Reshaping a minibinder for a BON domain-containing protein

The starting design is a helical minibinder of 94 residues that rests its third helix against a BON domain-containing protein from Rosistilla. Every structure and outcome here comes from computation, and nothing was measured.

Target sequence: MRTDIPGTLEVPMRRDLAASPTIDNAYALLASSPHFRYGHHGLTIREDADGSLEIDGRVMSYFLKQAVQEAIRPLGVTIVNRVNVA

Starting design: SEVERVARRLFEEDPRKVLEEVRNNISILVLLVFYLIDEERIAGVRVSDETLRLIFRAIKALDEAAARRLLETLEEDAGPDAARFIRILREVLA

This is the structural model for those sequences.
């Protein structure tokens, strides 16, 4: 039942002053995931120069950390998962 | 979720039967590992070593490179929280 607990904190800043469709798609995929239906406010996604996505933030479980990566996997980009487990 | 339902069934039914139903779904198997680490860490509820061996063998059989990446991830990210999982996965990969 811990898979339904959101591991979120408000993210103070997006990188989207020069918004990327890839970043927008990543957040849309997270918002669509049942594991993050009440928000992904502890997570920040940024695009590196090589097109990979780095994910930072905090979640409450190892399951949620992996679930972020699985949710974004359909984009077909390299994912660097730097999310911390509280 | 499906991972939660599979995990619950591992405690209620024959693990071999349960895992047969998901043996070809590496995403569920990998997520199941992390779910079980959390259950042990937070709630003190653990599956047997033999059940873990079955899960890890299923992952290895589907994609041995993924099984080795899983070991690296556990060692880097979970460390002491996953000590039993790391030990058993090393044995399966040996």
């Amino acid at each position: 039942m811990r898979t339904d607990i959101p591991g979120t904190l408000e993210v103070p800043m997006r990188r989207d002053l020069a918004a990327s469709p890839t970043i927008d798609n990543a957040y849309a995929l997270l918002a669509s995931s049942p594991h993050f239906r009440y928000g992904h406010h502890g997570l920040t996604i940024r695009e590196d120069a090589d097109g990979s996505l780095e994910i930072d933030g905090r979640v409450m479980s190892y399951f949620l950390k992996q679930a972020v990566q699985e949710a974004i996997r359909p984009l077909g980009v390299t994912i660097v998962n730097r999310v911390n487990v509280a | 979720s499906e991972v939660e339902r599979v995990a619950r069934r591992l405690f209620e039914e024959d693990p071999r039967k349960v895992l047969e139903e998901v043996r070809n779904n590496i995403s569920i198997l990998v997520l199941l590992v992390f779910y079980l680490i959390d259950e042990e860490r937070i709630a003190g509820v653990r599956v047997s070593d033999e059940t873990l061996r079955l899960i890890f063998r299923a992952i290895k059989a589907l994609d041995e490179a993924a099984a080795r990446r899983l070991l690296e991830t556990l060692e880097e990210d979970a460390g002491p929280d996953a000590a039993r999982f790391i030990r058993i996965l090393r044995e399966v990969l040996a």

Along that helix, the binder's Val30, Leu31, Phe34, Tyr35 and Ile37 cover the target's Tyr62, Phe63, Gln66 and Glu70. At one end, binder Ser27 hydrogen-bonds to target Glu70, and at the other, binder Asp38 bonds to the target backbone at Tyr62 and Phe63. Each variant is made from, and compared with, the best design so far, called the parent.

Predicted binding, given a swap of the binder's Asp77 to Trp, rises sharply. The aspartate, in the fifth helix, forms a salt bridge with target Lys65, whereas tryptophan spreads across target Lys65, Gln66, Gln69 and Asn81. Its broad ring probably buries enough surface to outweigh the lost charge pair. This variant becomes the parent.

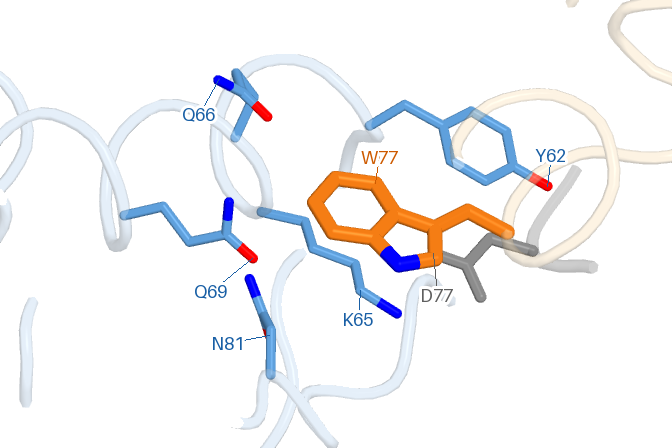
Asp77 to Trp, with the old side chain gray, the new one orange, and target Tyr62, Lys65, Gln66, Gln69 and Asn81 blue. Throughout, dashed lines are the polar contacts of just the one model drawn; some don't hold up in repeat predictions, and the text doesn't count them.

Ser27 to Lys appears highly detrimental to modelled binding. In the parent, the serine hydrogen-bonds to both Glu70 and Arg73 of the target. Lysine only grazes Glu70, and the binder shifts. A long, positive side chain may fit poorly so near the arginine.

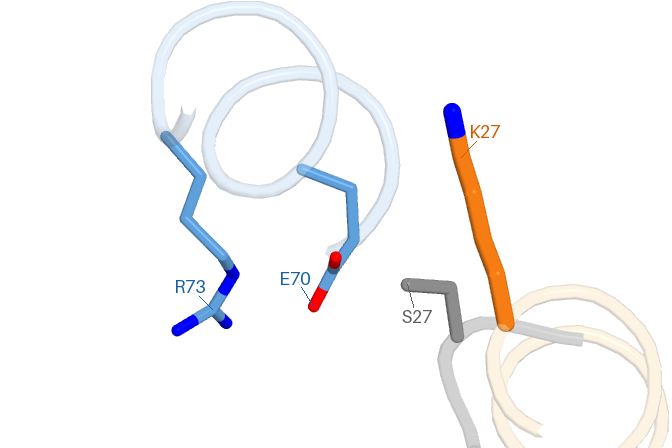
Ser27 to Lys beside target Glu70 and Arg73.

In the variant with Ile26 to Phe, Ser27 to Thr and Thr73 to Asp, the binder's predicted hold is much weaker. Threonine keeps the bond to target Glu70 but not to Arg73, the phenylalanine finds no stable partner, and the aspartate just brushes target Gln69. The lost bond may matter, though no swap is isolated.

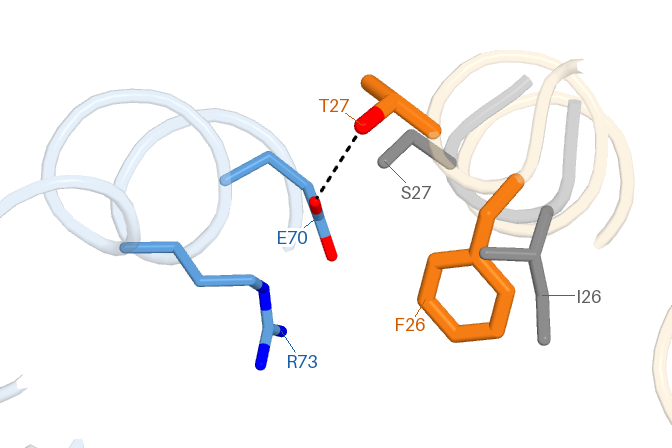
Ser27 to Thr and Ile26 to Phe, with target Glu70 and Arg73.

Computed binding, given Ser1 to Ile, Leu31 to Thr, Phe34 to Val and Asp38 to Leu, drops steeply. The variant cannot be placed reliably, so its contacts are unknown. Smaller side chains at 31 and 34 would plausibly thin the packing around target Gln66, and a leucine side chain cannot make the aspartate's hydrogen bonds to the target backbone.

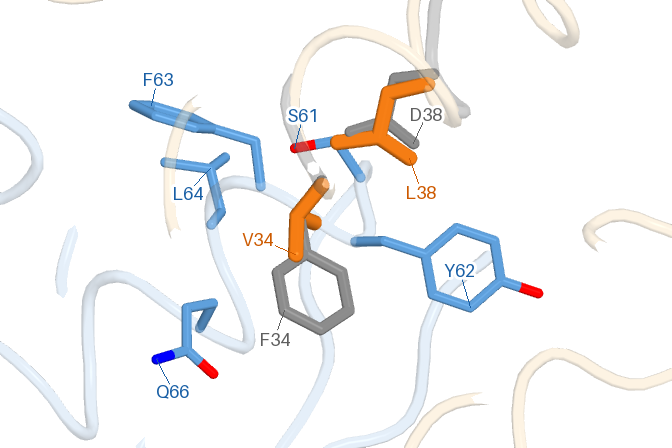
Asp38 to Leu and Phe34 to Val, overlaid on the parent's pose, with target Ser61, Tyr62, Phe63 and Gln66.

Tyr35 to Val appears very harmful to predicted binding. Both residues touch target Phe63, but with valine, binder Ser27 loses its bonds to target Glu70 and Arg73. The larger aromatic ring may help seat the whole helix, so that removing it is felt two turns away.

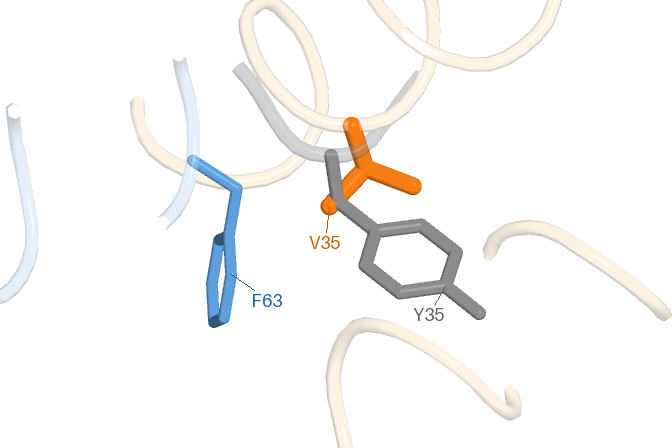
Tyr35 to Val beside target Phe63.

With Glu20 to Gln, Ile37 to Val, Glu76 to Ser and Trp77 to Asp, the modelled hold is weaker. Binder positions 20 and 76 make no lasting contact before or after, and valine still meets target Tyr62. The clearest change is at 77, where broad packing gives way to the original salt bridge with target Lys65.

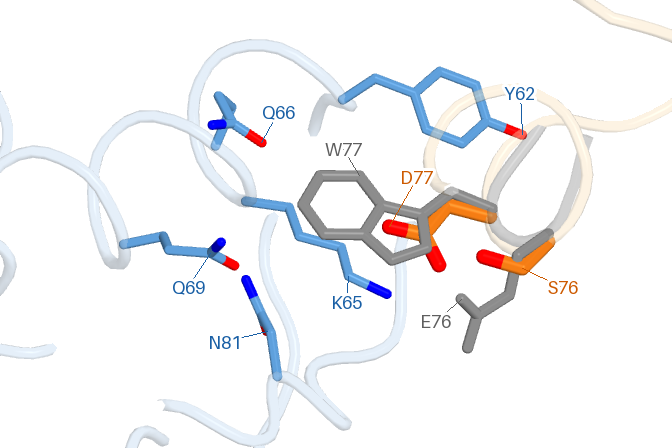
Trp77 to Asp and Glu76 to Ser, with target Lys65, Gln66, Gln69 and Asn81.

Expected binding, given Glu2 to Arg, Ser27 to Thr and Trp77 to Asp, falls a long way. Binder position 2 stays out of the interface, and threonine preserves the bonds to target Glu70 and Arg73. Suspicion again falls on losing the tryptophan, since the aspartate reaches only target Lys65.

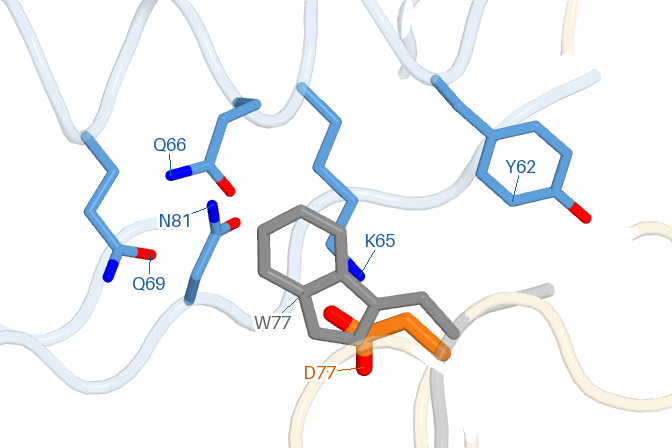
Trp77 to Asp, with target Tyr62, Lys65, Gln66, Gln69 and Asn81.

Combining Leu31 to Gln, Tyr35 to Phe, Ile37 to Phe and Asp81 to Arg appears severely detrimental to computed binding. No dependable pose emerges. In the parent, Leu31 nestles among target Phe63, Gln66, Ala67 and Glu70, and binder Asp81 hydrogen-bonds to target Tyr62. Making the first polar or reversing the second's charge could hurt, but the swaps cannot be separated.

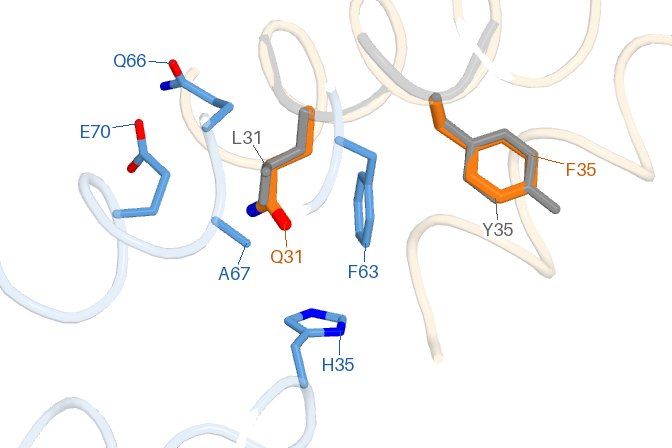
Leu31 to Gln and Tyr35 to Phe, overlaid on the parent's pose, with target Phe63, Gln66, Ala67 and Glu70.

In the variant with Ile26 to Phe, Ser27 to Thr and Phe34 to Gly, the predicted hold is weaker. The new residues at 26 and 27 both engage target Glu70 and Arg73. However, glycine gives up the old ring's packing against target Tyr62 and Gln66, and binder Trp77 leaves target Lys65, Gln66 and Gln69 for Arg82. The tryptophan's placement may depend on binder Phe34.

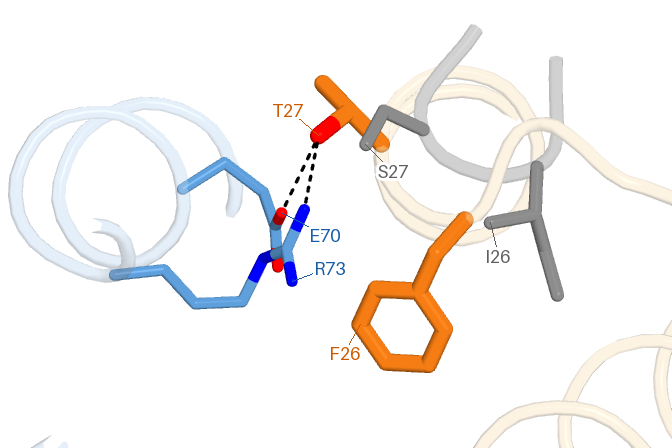
Ser27 to Thr and Ile26 to Phe near target Glu70 and Arg73.

Modelled binding, given Ser27 to Thr, Phe34 to Gly and Trp77 to Asn, rises. The binder settles differently, with position 77 leaving the tryptophan's patch to bond to the backbone of target Arg82 and touch Asn84. Threonine bonds to target Glu70, while binder Ile26, Val30 and Thr73 gain contacts with target Arg73, Glu70 and Asn81, respectively. Removing two bulky rings together may allow this new fit. All three swaps pass into the new parent.

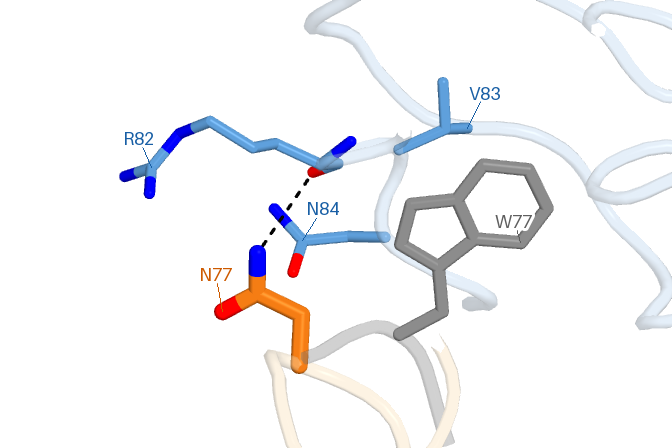
Trp77 to Asn, with the old binder overlaid on the new pose, beside target Arg82, Val83 and Asn84.

The set of Ile26 to Phe, Arg41 to Ala, Ala66 to Arg and Thr73 to Asp appears beneficial to predicted binding. Phenylalanine covers target Glu70 as well as Arg73, and aspartate adds a hydrogen bond to the backbone of target Asn81. Binder Thr27 also bonds to target Arg73, and binder Arg69 reaches target Val80.

These gains apparently outweigh losing binder Arg41's contacts with target Met60 and Tyr62, and placing the new arginine against the like-charged target Arg73. This variant becomes the parent. It carries the same swaps at 26, 27 and 73 that fared badly earlier, suggesting that their value depends on the surrounding residues and pose.

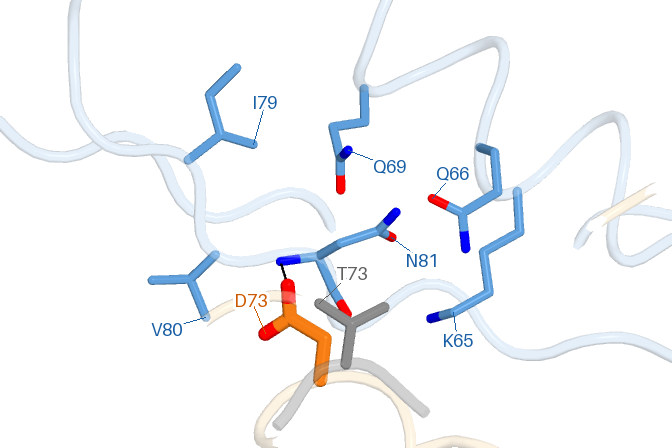
Thr73 to Asp, with target Lys65, Gln66, Gln69, Ile79, Val80 and Asn81.

In the Phe26 to Leu variant, the computed hold is weaker. Leucine scarcely reaches target Arg73, where the ring lay across both it and Glu70. Binder Arg66 trades its like-charge contact for a salt bridge with target Glu70, but this seems not to repay the lost packing.

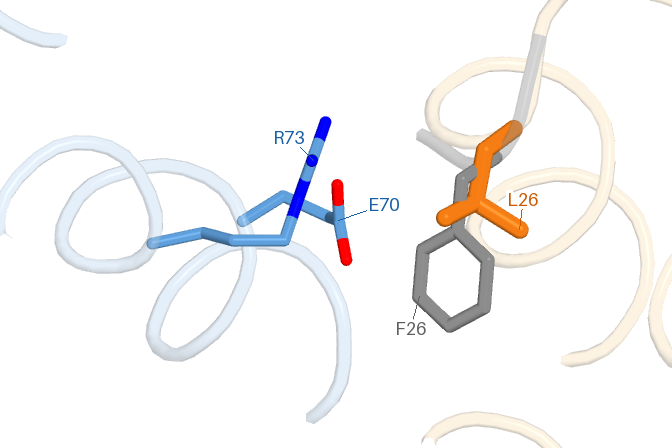
Phe26 to Leu beside target Glu70 and Arg73.

Predicted binding, given Phe26 to Lys, drops. Lysine still lies against target Arg73, but brings a positive charge to it and loses the contact with Glu70. Taken with the leucine result, this suggests that a flat, uncharged ring suits the spot.

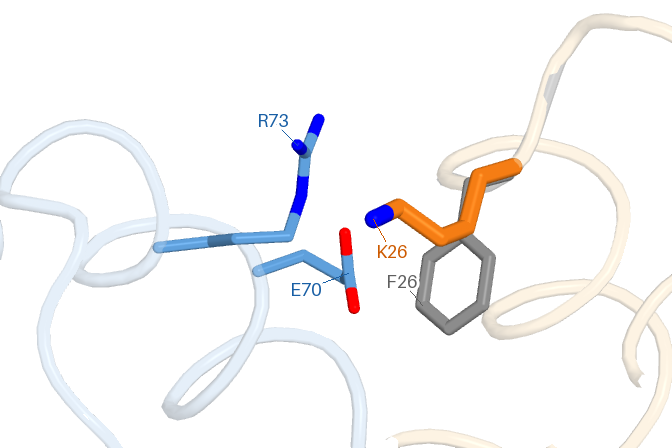
Phe26 to Lys beside target Glu70 and Arg73.

Combining Phe26 to Ser, Gly34 to Phe and Asn77 to Asp appears strongly detrimental to modelled binding. The restored ring meets target Tyr62 and Gln66, and position 77 leaves target Arg82 for a salt bridge with Lys65. Serine loses touch with the target, and binder Thr27 loses its bond to target Arg73. Recovering old contacts seems a poor exchange for the newer ones.

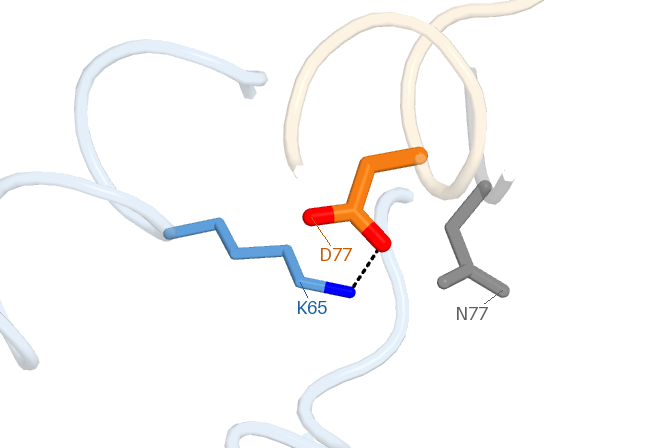
Asn77 to Asp, with the old binder overlaid on the new pose, beside target Lys65.

In the Ile37 to Phe variant, the expected hold is far weaker. Either residue rests on target Tyr62, so that contact alone does not explain the result. Farther off, binder Arg66 changes partners and binder Arg69 leaves target Val80, hinting that the extra bulk disturbs the wider fit.

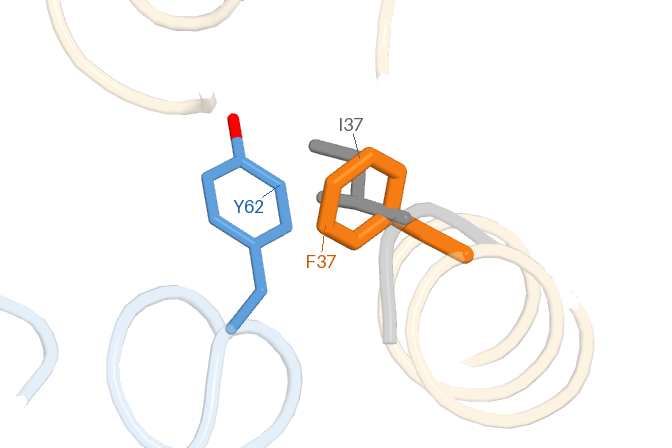
Ile37 to Phe beside target Tyr62.

Computed binding, given Thr27 to Tyr, Val30 to Asn and Gly34 to Ile, drops sharply, leaving no trustworthy pose to inspect. In the parent, the threonine and valine sit against target Glu70, and the glycine skims target Tyr62, Phe63 and Gln66. Crowding at 27 or 34, or added polarity at 30, could be responsible.

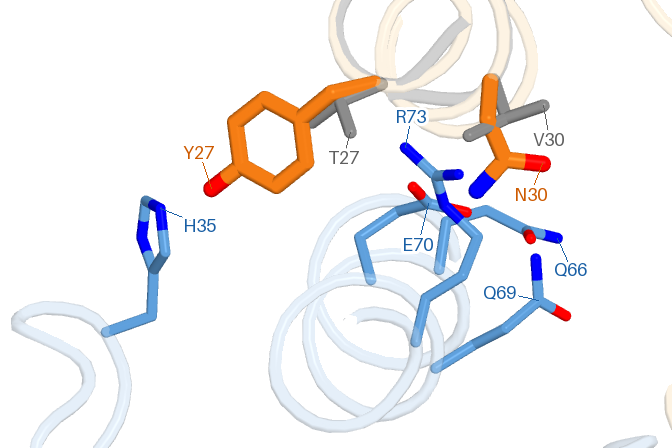
Thr27 to Tyr and Val30 to Asn, overlaid on the parent's pose, with target Gln66, Gln69, Glu70 and Arg73.

The set of Arg66 to Trp, Gly79 to Trp and Asp81 to Met appears very damaging to predicted binding. Position 66 moves from target Arg73 to Gln66 and Gln69, and methionine meets target Tyr62 more fully than aspartate does. Yet the loop glycine's backbone bond to that tyrosine disappears, and binder Phe26, Thr27 and Arg69 each lose a contact. The new packing seems to come at the expense of the existing fit.

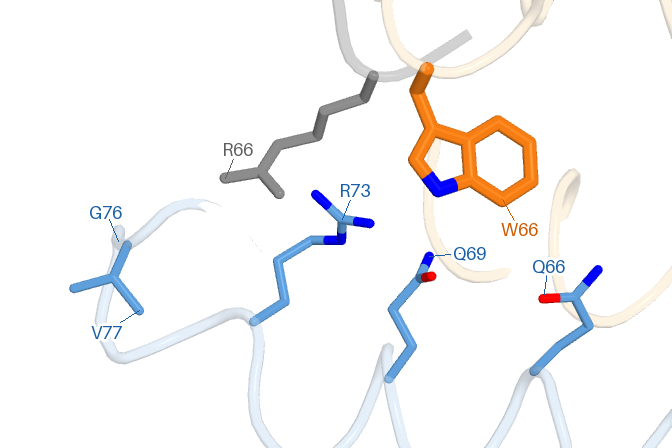
Arg66 to Trp, with target Gln66, Gln69 and Arg73.

With Leu31 to Ala, Tyr35 to Val and Arg66 to Ser, the modelled hold is much weaker, and the binder's placement is uncertain. The swaps shorten two side chains that cover target Phe63 and one that meets target Arg73. Lost packing is a likely cause, in keeping with the earlier result for Tyr35 to Val alone.

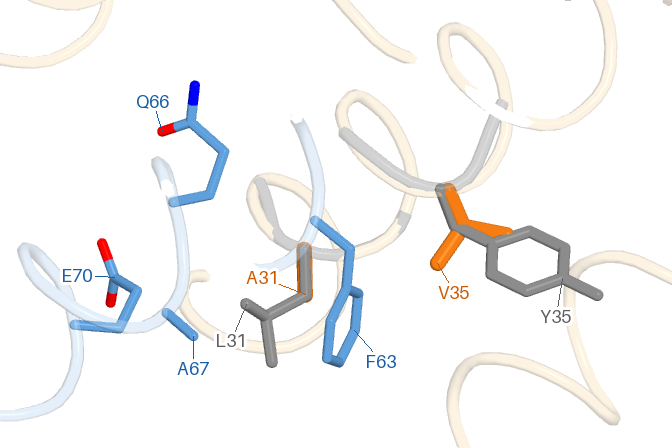
Leu31 to Ala and Tyr35 to Val, overlaid on the parent's pose, with target Phe63, Gln66, Ala67 and Glu70.

The best design overall carries Ile26 to Phe, Ser27 to Thr, Phe34 to Gly, Arg41 to Ala, Ala66 to Arg, Thr73 to Asp and Asp77 to Asn. It is predicted to bind far better than the start, with a confidently modelled interface.

Final design: SEVERVARRLFEEDPRKVLEEVRNNFTILVLLVGYLIDEEAIAGVRVSDETLRLIFRAIKALDEARARRLLEDLEENAGPDAARFIRILREVLA

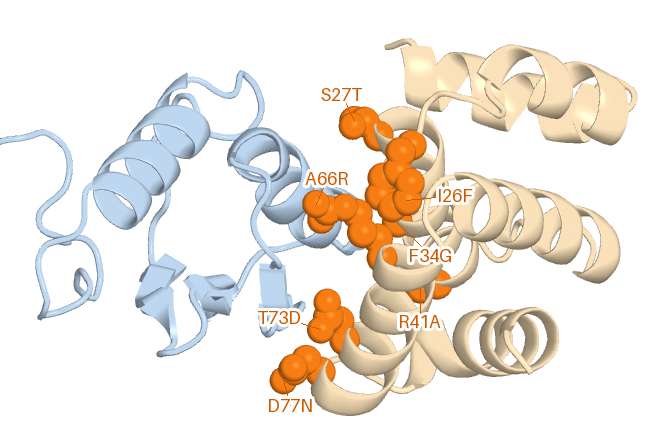
The final complex, with the target pale blue, the binder pale orange and side chains that differ from the start as orange spheres.

The predictions favor a binder that covers the target's aromatic pair. Binder Leu31 and Tyr35 supply hydrophobic and aromatic packing for target Phe63, while binder Ile37 and the Gly79 backbone meet target Tyr62. Binder Asp38 bonds to the backbone of both, although it was never swapped alone. At target Glu70 and Arg73, the preferred partners are an aromatic ring at binder position 26 and a small hydroxyl side chain at 27.

Other preferences depend on the pose. With Phe34 in the binder, tryptophan is favored over aspartate at 77. The best modelled arrangement instead combines Gly34 with the short, polar Asp73 and Asn77, which reach target Asn81 and Arg82. The predictions argue against lysine at binder positions 26 or 27, shrinking the side chains over target Phe63, and a bulky ring at binder position 37.